Substitutions in a nanobody against a DUF3768 domain protein

The target was a DUF3768 domain-containing protein from an uncultured Tateyamaria species.

Target sequence: MRATARTDTRQPEYINCPVERQLIADQNDLFRRAWPLAPMLGRFKMASDIAARSGEFQLACLEAVRHYDNFTLDTDLQGTHRTGAFKVEGETVCFEISLLDETYKNRSAAPADLGKTRRVLTIYSPQDL

Starting nanobody, numbered sequentially along the chain: EVQLQESGGGLVQAGGSLRLSCAASGRTSGIIIVGWFRQAPGKEREFVAEISGLVDLTYYADSVKGRFTISRDNAKNTVYLQMNSLKPEDTAVYYCAALSVDKELKAYWGQGTQVTVSS

Here is the predicted structure of the unmutated complex.
Amino acid sequence: MRATARTDTRQPEYINCPVERQLIADQNDLFRRAWPLAPMLGRFKMASDIAARSGEFQLACLEAVRHYDNFTLDTDLQGTHRTGAFKVEGETVCFEISLLDETYKNRSAAPADLGKTRRVLTIYSPQDL
Amino acid sequence: EVQLQESGGGLVQAGGSLRLSCAASGRTSGIIIVGWFRQAPGKEREFVAEISGLVDLTYYADSVKGRFTISRDNAKNTVYLQMNSLKPEDTAVYYCAALSVDKELKAYWGQGTQVTVSS
């Protein structure tokens, strides 16, 4: 029996529970689309190569992150919409979302709980690695 | 491209320990996330643990928290999964996966290593 596509009916684990996985994915989408208008959800940052680029390049990166919807199992291993990659001016740019606690110092113990989770979205290029 | 080779699987009694290794080769400089997944017969593949090198954070499935530890050795391009207090429910094929970026972000998968925990 199936509940919905890509769902898992086993006991609730925040990543392996299909309901919680989808909730985390939805919250990651909300965060990307709402920033900077919801600063208590998290922060954006740019790694060194991106931070050194022109303002126009950086704005294009922010717009691409905001509109990004090309999540696949081959590029987003857990299916939580935490990673992606796009092109700006022909160059590859990536993002990764970290799920942290309210202090930003430790991983979230309850990633699906929006009130207890803070997000850091890092925009980076292959040169930043 | 990246090649991943898992090792360290085997048969172990409940309560025992195993350490899995995932050795990466090829164009390893772009690897940003390495994760472990597992699949038991007749079940969907499930997340076990991951480590992000970009932000140096680890994540674990609730079913393995406190028992499993993921770590890495960058000099050897190898990620480890230390599995302690093993239970029969941990029986599965364990797969290593890496997200790597070159021209695009892409996932690479190992071929899997069998872990069998007998009661």
């Amino acid at each position: 029996m199936r509940a919905t596509a890509r769902t898992d009916t086993r006991q609730p684990e925040y990543i392996n529970c299909p309901v919680e996985r989808q909730l985390i994915a939805d919250q990651n989408d909300l965060f990307r689309r709402a920033w900077p208008l919801a600063p208590m959800l998290g922060r954006f940052k740019m790694a060194s190569d991106i931070a050194a680029r022109s303002g126009e390049f950086q704005l294009a990166c922010l717009e691409a992150v905001r509109h990004y919807d090309n999540f696949t199992l081959d590029t987003d291993l857990q299916g939580t919409h935490r990673t992606g990659a796009f092109k700006v001016e022909g160059e590859t740019v990536c993002f990764e979302i970290s799920l942290l606690d309210e202090t930003y110092k430790n991983r979230s113990a309850a990633p699906a709980d929006l009130g207890k989770t803070r997000r850091v979205l890092t925009i980076y290029s292959p040169q930043d690695l | 491209e990246v090649q991943l080779q898992e090792s360290g699987g085997g048969l172990v009694q409940a309560g025992g320990s195993l350490r899995l290794s995932c050795a990466a080769s090829g164009r390893t400089s772009g690897i940003i996330i390495v994760g472990w997944f597992r699949q038991a017969p007749g079940k969907e593949r499930e997340f076990v643990a991951e480590i992000s090198g970009l932000v140096d954070l680890t994540y674990y499935a609730d079913s393995v928290k406190g028992r499993f530890t993921i770590s890495r050795d960058n000099a050897k391009n190898t990620v480890y999964l230390q599995m302690n207090s093993l239970k029969p429910e941990d029986t599965a094929v364990y797969y290593c996966a890496a997200l790597s970026v070159d021209k695009e972000l892409k996932a690479y998968w190992g071929q899997g290593t069998q872990v069998t925990v007998s009661s």

Everything said here about structure and binding was predicted by computation, not measured.

The first variant was L57I in CDR2. The starting design, which served as the parent, had no reliable binding pose, so no contacts could be assigned to L57. The variant ranked worse. It also lacked a dependable pose, leaving the result unexplained.

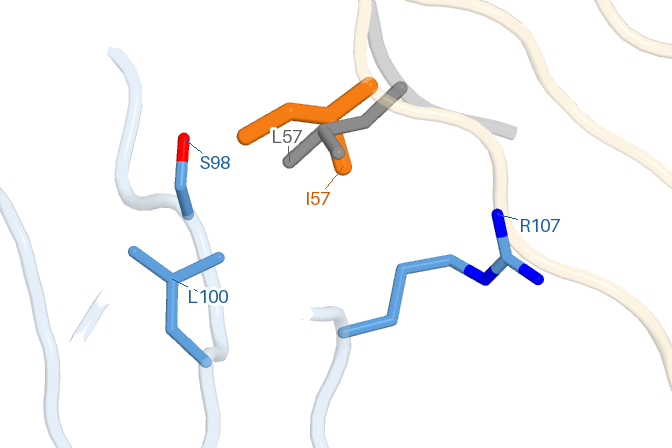
L57I near target S98, L100 and R107, with the old side chain in gray, the new one in orange and target residues in blue. Only one of the repeated predictions is pictured each time, with dashes for its possible hydrogen bonds; the discussion ignores those that don't recur across predictions.

V101I added a methylene group to a CDR3 valine whose partners were likewise unknown. It scored below the parent, and its placement on the target stayed uncertain.

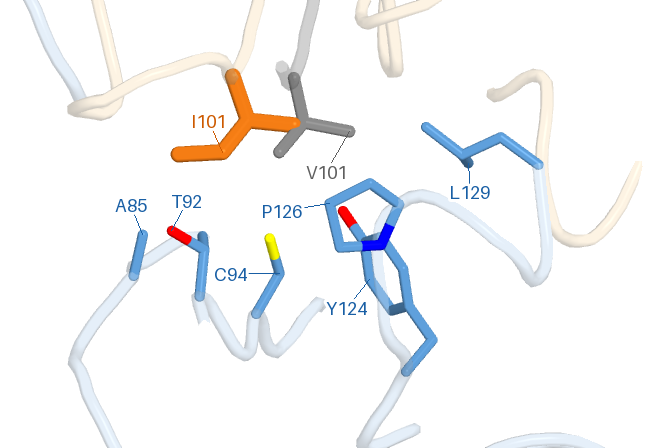
V101I with target residues including T92, C94 and P126.

G30D/L105K put an acid in CDR1 and a base in CDR3, at positions with no established contacts. The pair was predicted to be deleterious. No clear pose emerged, and the effects of the two charges could not be separated.

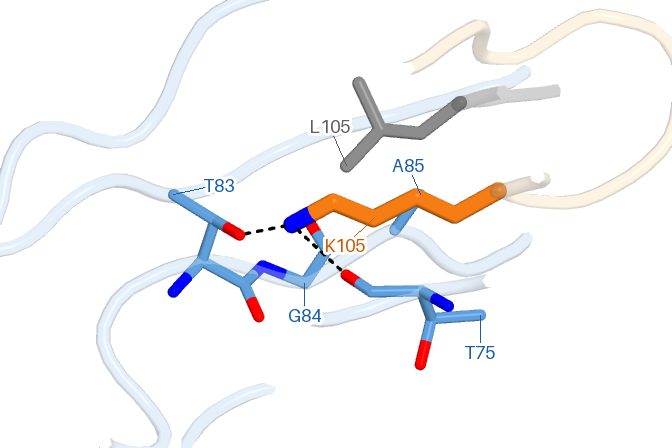
L105K with target T75, T83, G84 and A85.

L99Y exchanged a CDR3 leucine, also without known partners, for a larger aromatic residue. This ranked worse than the parent and gave no trustworthy interface to interpret.

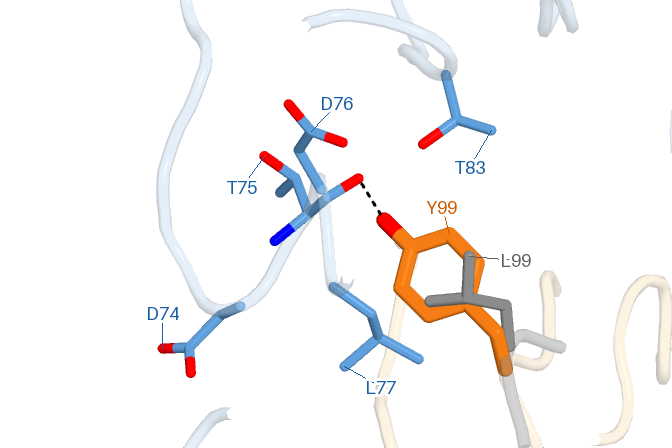
L99Y with target residues including T75, L77 and T83.

L57N made CDR2 position 57, its contacts still undefined, polar. The variant scored below the parent. As with isoleucine, the binding mode remained unresolved.

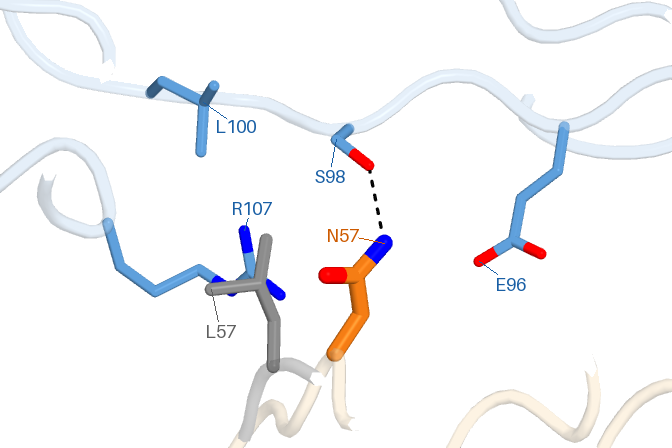
L57N with target E96, S98, L100 and R107.

G53F placed an aromatic ring on a CDR2 glycine that had no assignable contacts. The modelled interface improved greatly, and a defined pose appeared. F53 itself made no consistent contact with the target, so the benefit was probably indirect, perhaps from restricting a flexible loop to a shape that presented its neighbours well. This variant became the parent.

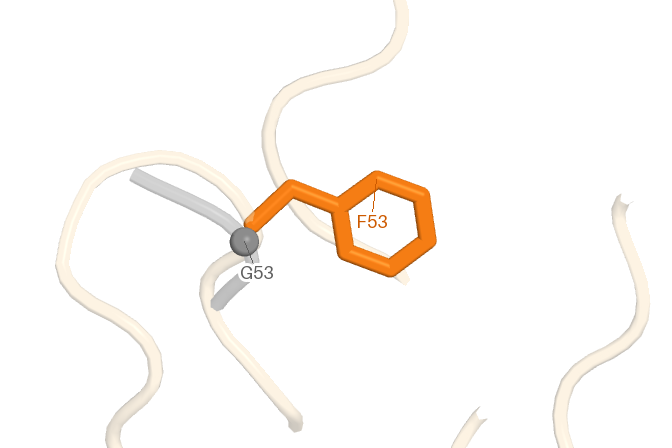
G53F, with no target residue near enough to be drawn.

S29W/L99A changed CDR1 S29, which grazed target L129, and CDR3 L99, which packed against target T75, L77 and T83. The variant ranked far worse and could no longer be placed reliably. Shortening the leucine may have emptied a hydrophobic contact, although the bulky tryptophan could also have been responsible.

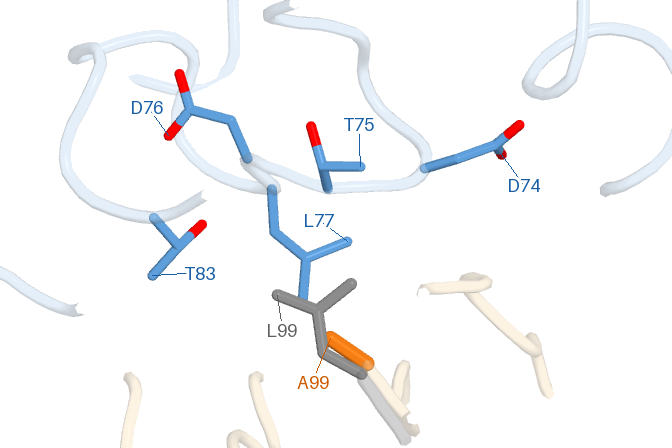
L99A with target residues including T75, L77 and T83.

L54T/Y59I altered two CDR2 residues. L54 rested on target E96, T122 and Y124, while Y59 packed on target L99 and hydrogen-bonded to its backbone. The combination was predicted to be strongly deleterious, with no dependable pose. Threonine offers less nonpolar surface than leucine, and isoleucine lacks the tyrosine ring and hydroxyl, so either loss could have mattered.

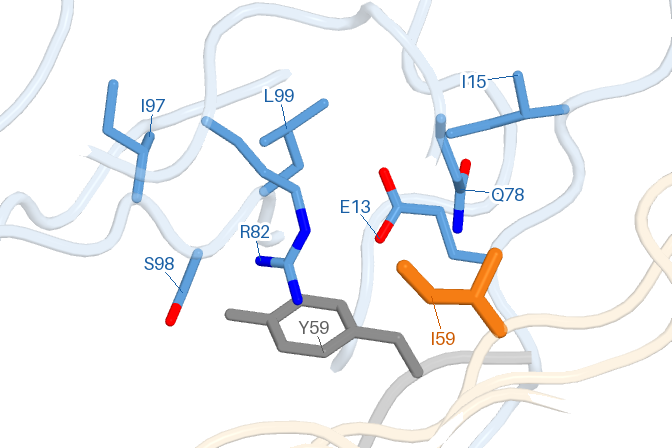
Y59I with target residues including R82, S98 and L99.

L57F/V101I enlarged CDR2 L57, which lay against target L100, and CDR3 V101, which lay against target C94. It scored far below the parent, and the pose became uncertain. Crowding at either site was plausible. V101I had also ranked worse alone in the starting design, but its share here was unknown.

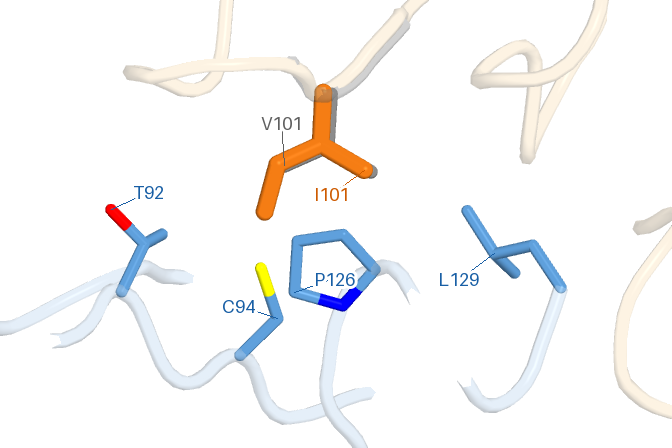
V101I with target T92, C94, P126 and L129.

A107V changed a CDR3 alanine that packed on target D74 and shared a backbone-to-backbone hydrogen bond with it. The modelled interface deteriorated. V107 kept both contacts and reached target L77, but the pose shifted and binder L99 lost its own packing on that leucine. The branched side chain may have gained its contact at the expense of a more useful one.

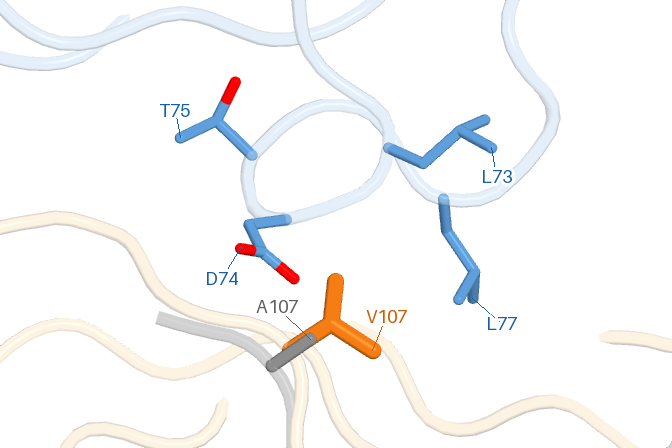
A107V with target L73, D74, T75 and L77.

L57I/E104I combined changes at L57, which packed on target L100, and CDR3 E104, which only brushed target T92. The variant ranked better and became the parent. I57 lightly touched target S98, L100 and R107, and I104 had no stable partner, so the contacts did not explain the gain. L57I alone had ranked worse, but in a parent without a defined pose, and neither substitution could be given the credit.

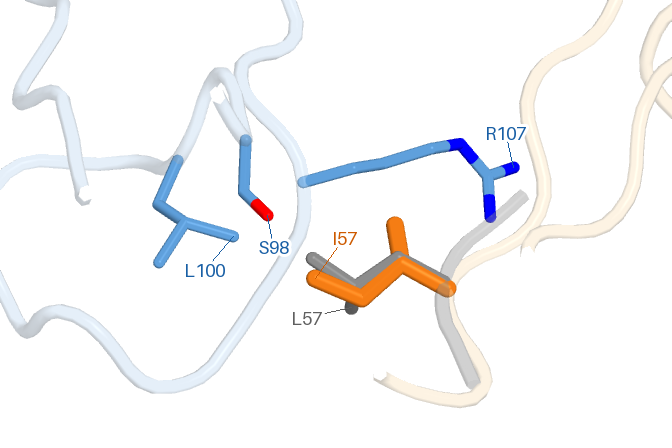
L57I with target S98, L100 and R107.

K103P introduced proline at a CDR3 lysine whose backbone hydrogen-bonded to target K87 and T92. The modelled interaction got weaker. The bond to T92 survived, but the one to K87 was lost. Proline has no amide hydrogen and restricts the backbone, either of which could account for this.

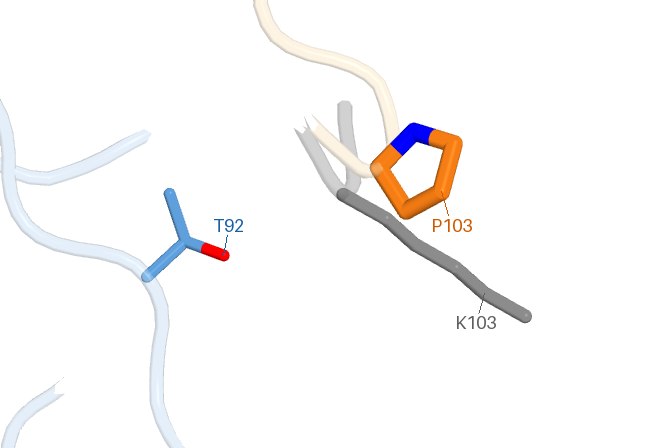
K103P with target T92.

I32A trimmed a CDR1 isoleucine that packed against target Y124 and L129. The variant scored far above the parent. A32 kept the contact with L129 but not Y124, and binder L54 now packed on L129 too. The smaller side chain probably made room for the target's terminal leucine to settle between CDR1 and CDR2. I32A was carried forward.

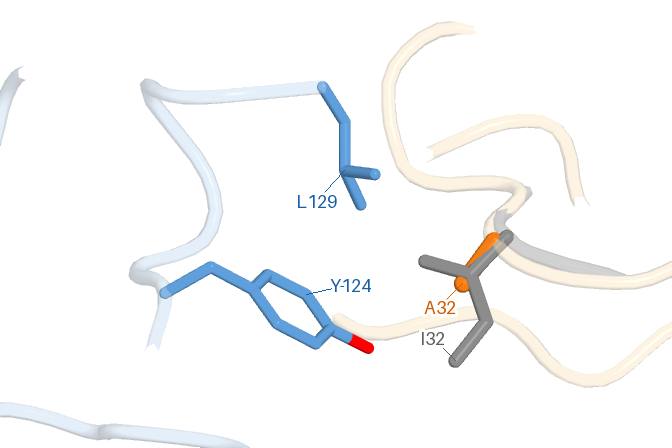
I32A with target Y124 and L129.

T58W replaced a CDR2 threonine that hydrogen-bonded to target R107. The substitution was predicted to be neutral, and the parent was kept. In a shifted pose, W58 packed on R107 and made a backbone hydrogen bond to it. Binder I57 also gained packing on this arginine while framework Y60 lost it, so gains and losses may have cancelled.

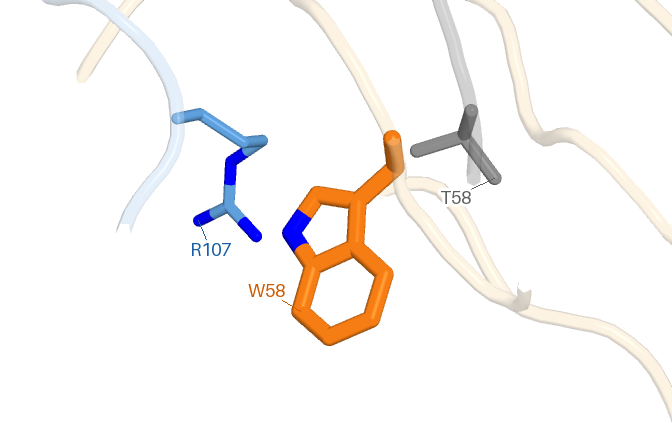
T58W with target R107.

V55T added polarity to a CDR2 valine in marginal contact with target E96, S98 and T122. It ranked about level with the parent and was not retained. The pose moved, and T55 still skimmed E96 and S98. A residue of similar shape apparently made little difference at so loose a contact.

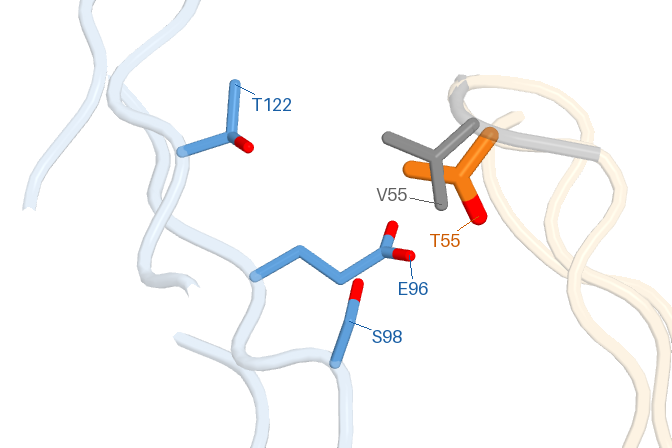
V55T with target E96, S98 and T122.

I31L moved the branch point of a CDR1 side chain that only grazed target L129. The modelled interface was essentially unchanged, and the parent stood. L31 made the same faint contact, suggesting that this position contributed little.

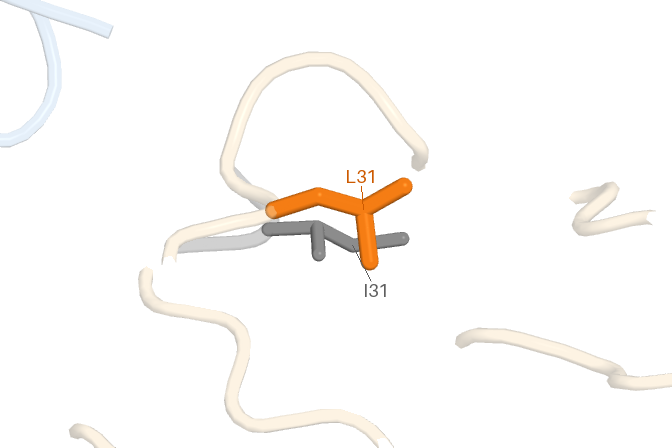
I31L, with no target residue within drawing range.

K106Y replaced a CDR3 lysine that lightly touched target D74. The modelled interaction got much weaker. Y106 packed on D74, but the pose shifted and neighbouring A107 lost a backbone hydrogen bond to that aspartate. The ring probably disturbed the local backbone pairing, and removing a positive charge beside an acid may have added to the cost.

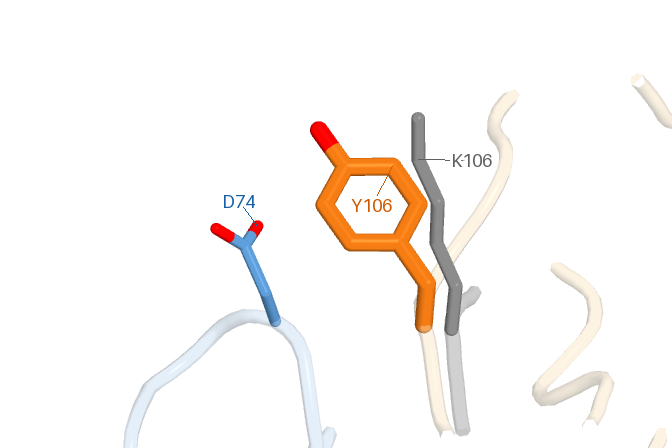
K106Y with target D74.

E50Y/L99W changed CDR2 E50, which hydrogen-bonded to target Q78 and formed a salt bridge with target R82, and CDR3 L99, which sat on target T75, L77 and T83. The variant ranked far worse, and no reliable pose remained. Tyrosine could not preserve the salt bridge, and tryptophan may have been too large for the leucine's site, but the two effects were not separated.

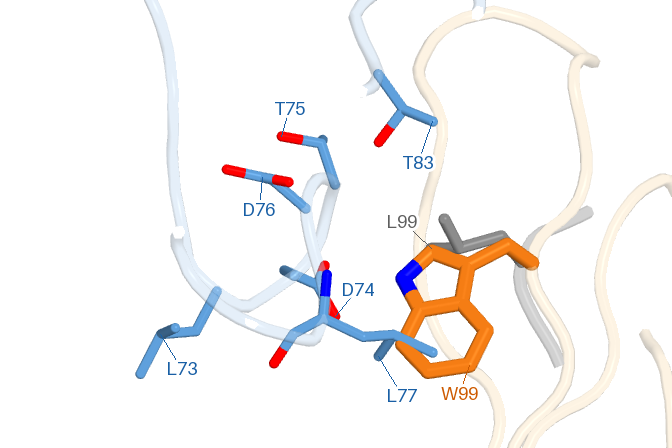
L99W laid onto the parent's pose, with target residues including T75, L77 and T83.

The best design overall was I32A/G53F/L57I/E104I, which ranked far better than the start and had a confidently predicted interface.

Final sequence: EVQLQESGGGLVQAGGSLRLSCAASGRTSGIAIVGWFRQAPGKEREFVAEISFLVDITYYADSVKGRFTISRDNAKNTVYLQMNSLKPEDTAVYYCAALSVDKILKAYWGQGTQVTVSS

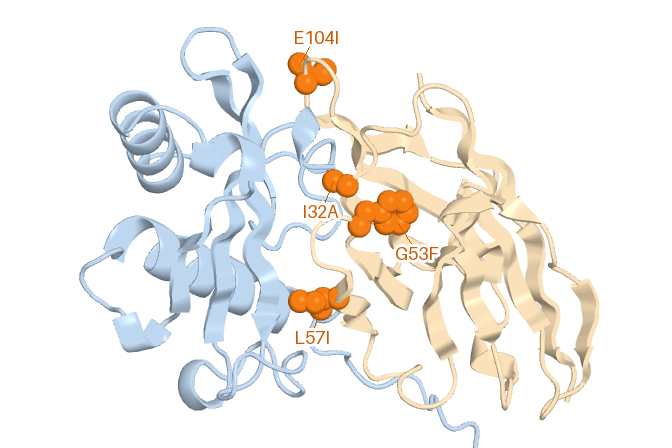
The final complex, with the target in pale blue, the binder in pale orange and side chains that differ from the start as orange spheres.

Taken together, the predictions favored a binder that surrounded target L77 with nonpolar side chains, here F37, A97, L99 and W109, and laid L105 over target T75, G84 and A85. Every variant that replaced binder L99, L105 or V101 ranked worse, although most carried a second substitution. CDR3 also held target D74, K87 and T92 through backbone hydrogen bonds, which argued for alanine at 107 and against proline at 103 or tyrosine at 106.

Around target Y124 and L129, the models favored a small residue at binder position 32 beside the leucine at 54. They also strongly preferred phenylalanine to glycine at 53, despite its lack of steady contact. The polar part of the modelled interface paired an acid, E50, with target Q78 and R82, and used the hydroxyls of S52, T58 and Y59 for target E96, R107 and the L99 backbone, respectively. Binder positions 31, 55 and 58 tolerated the substitutions tried. The predictions gave no support to adding bulk simply to gain contacts, particularly in CDR3, where new packing came at the cost of existing interactions.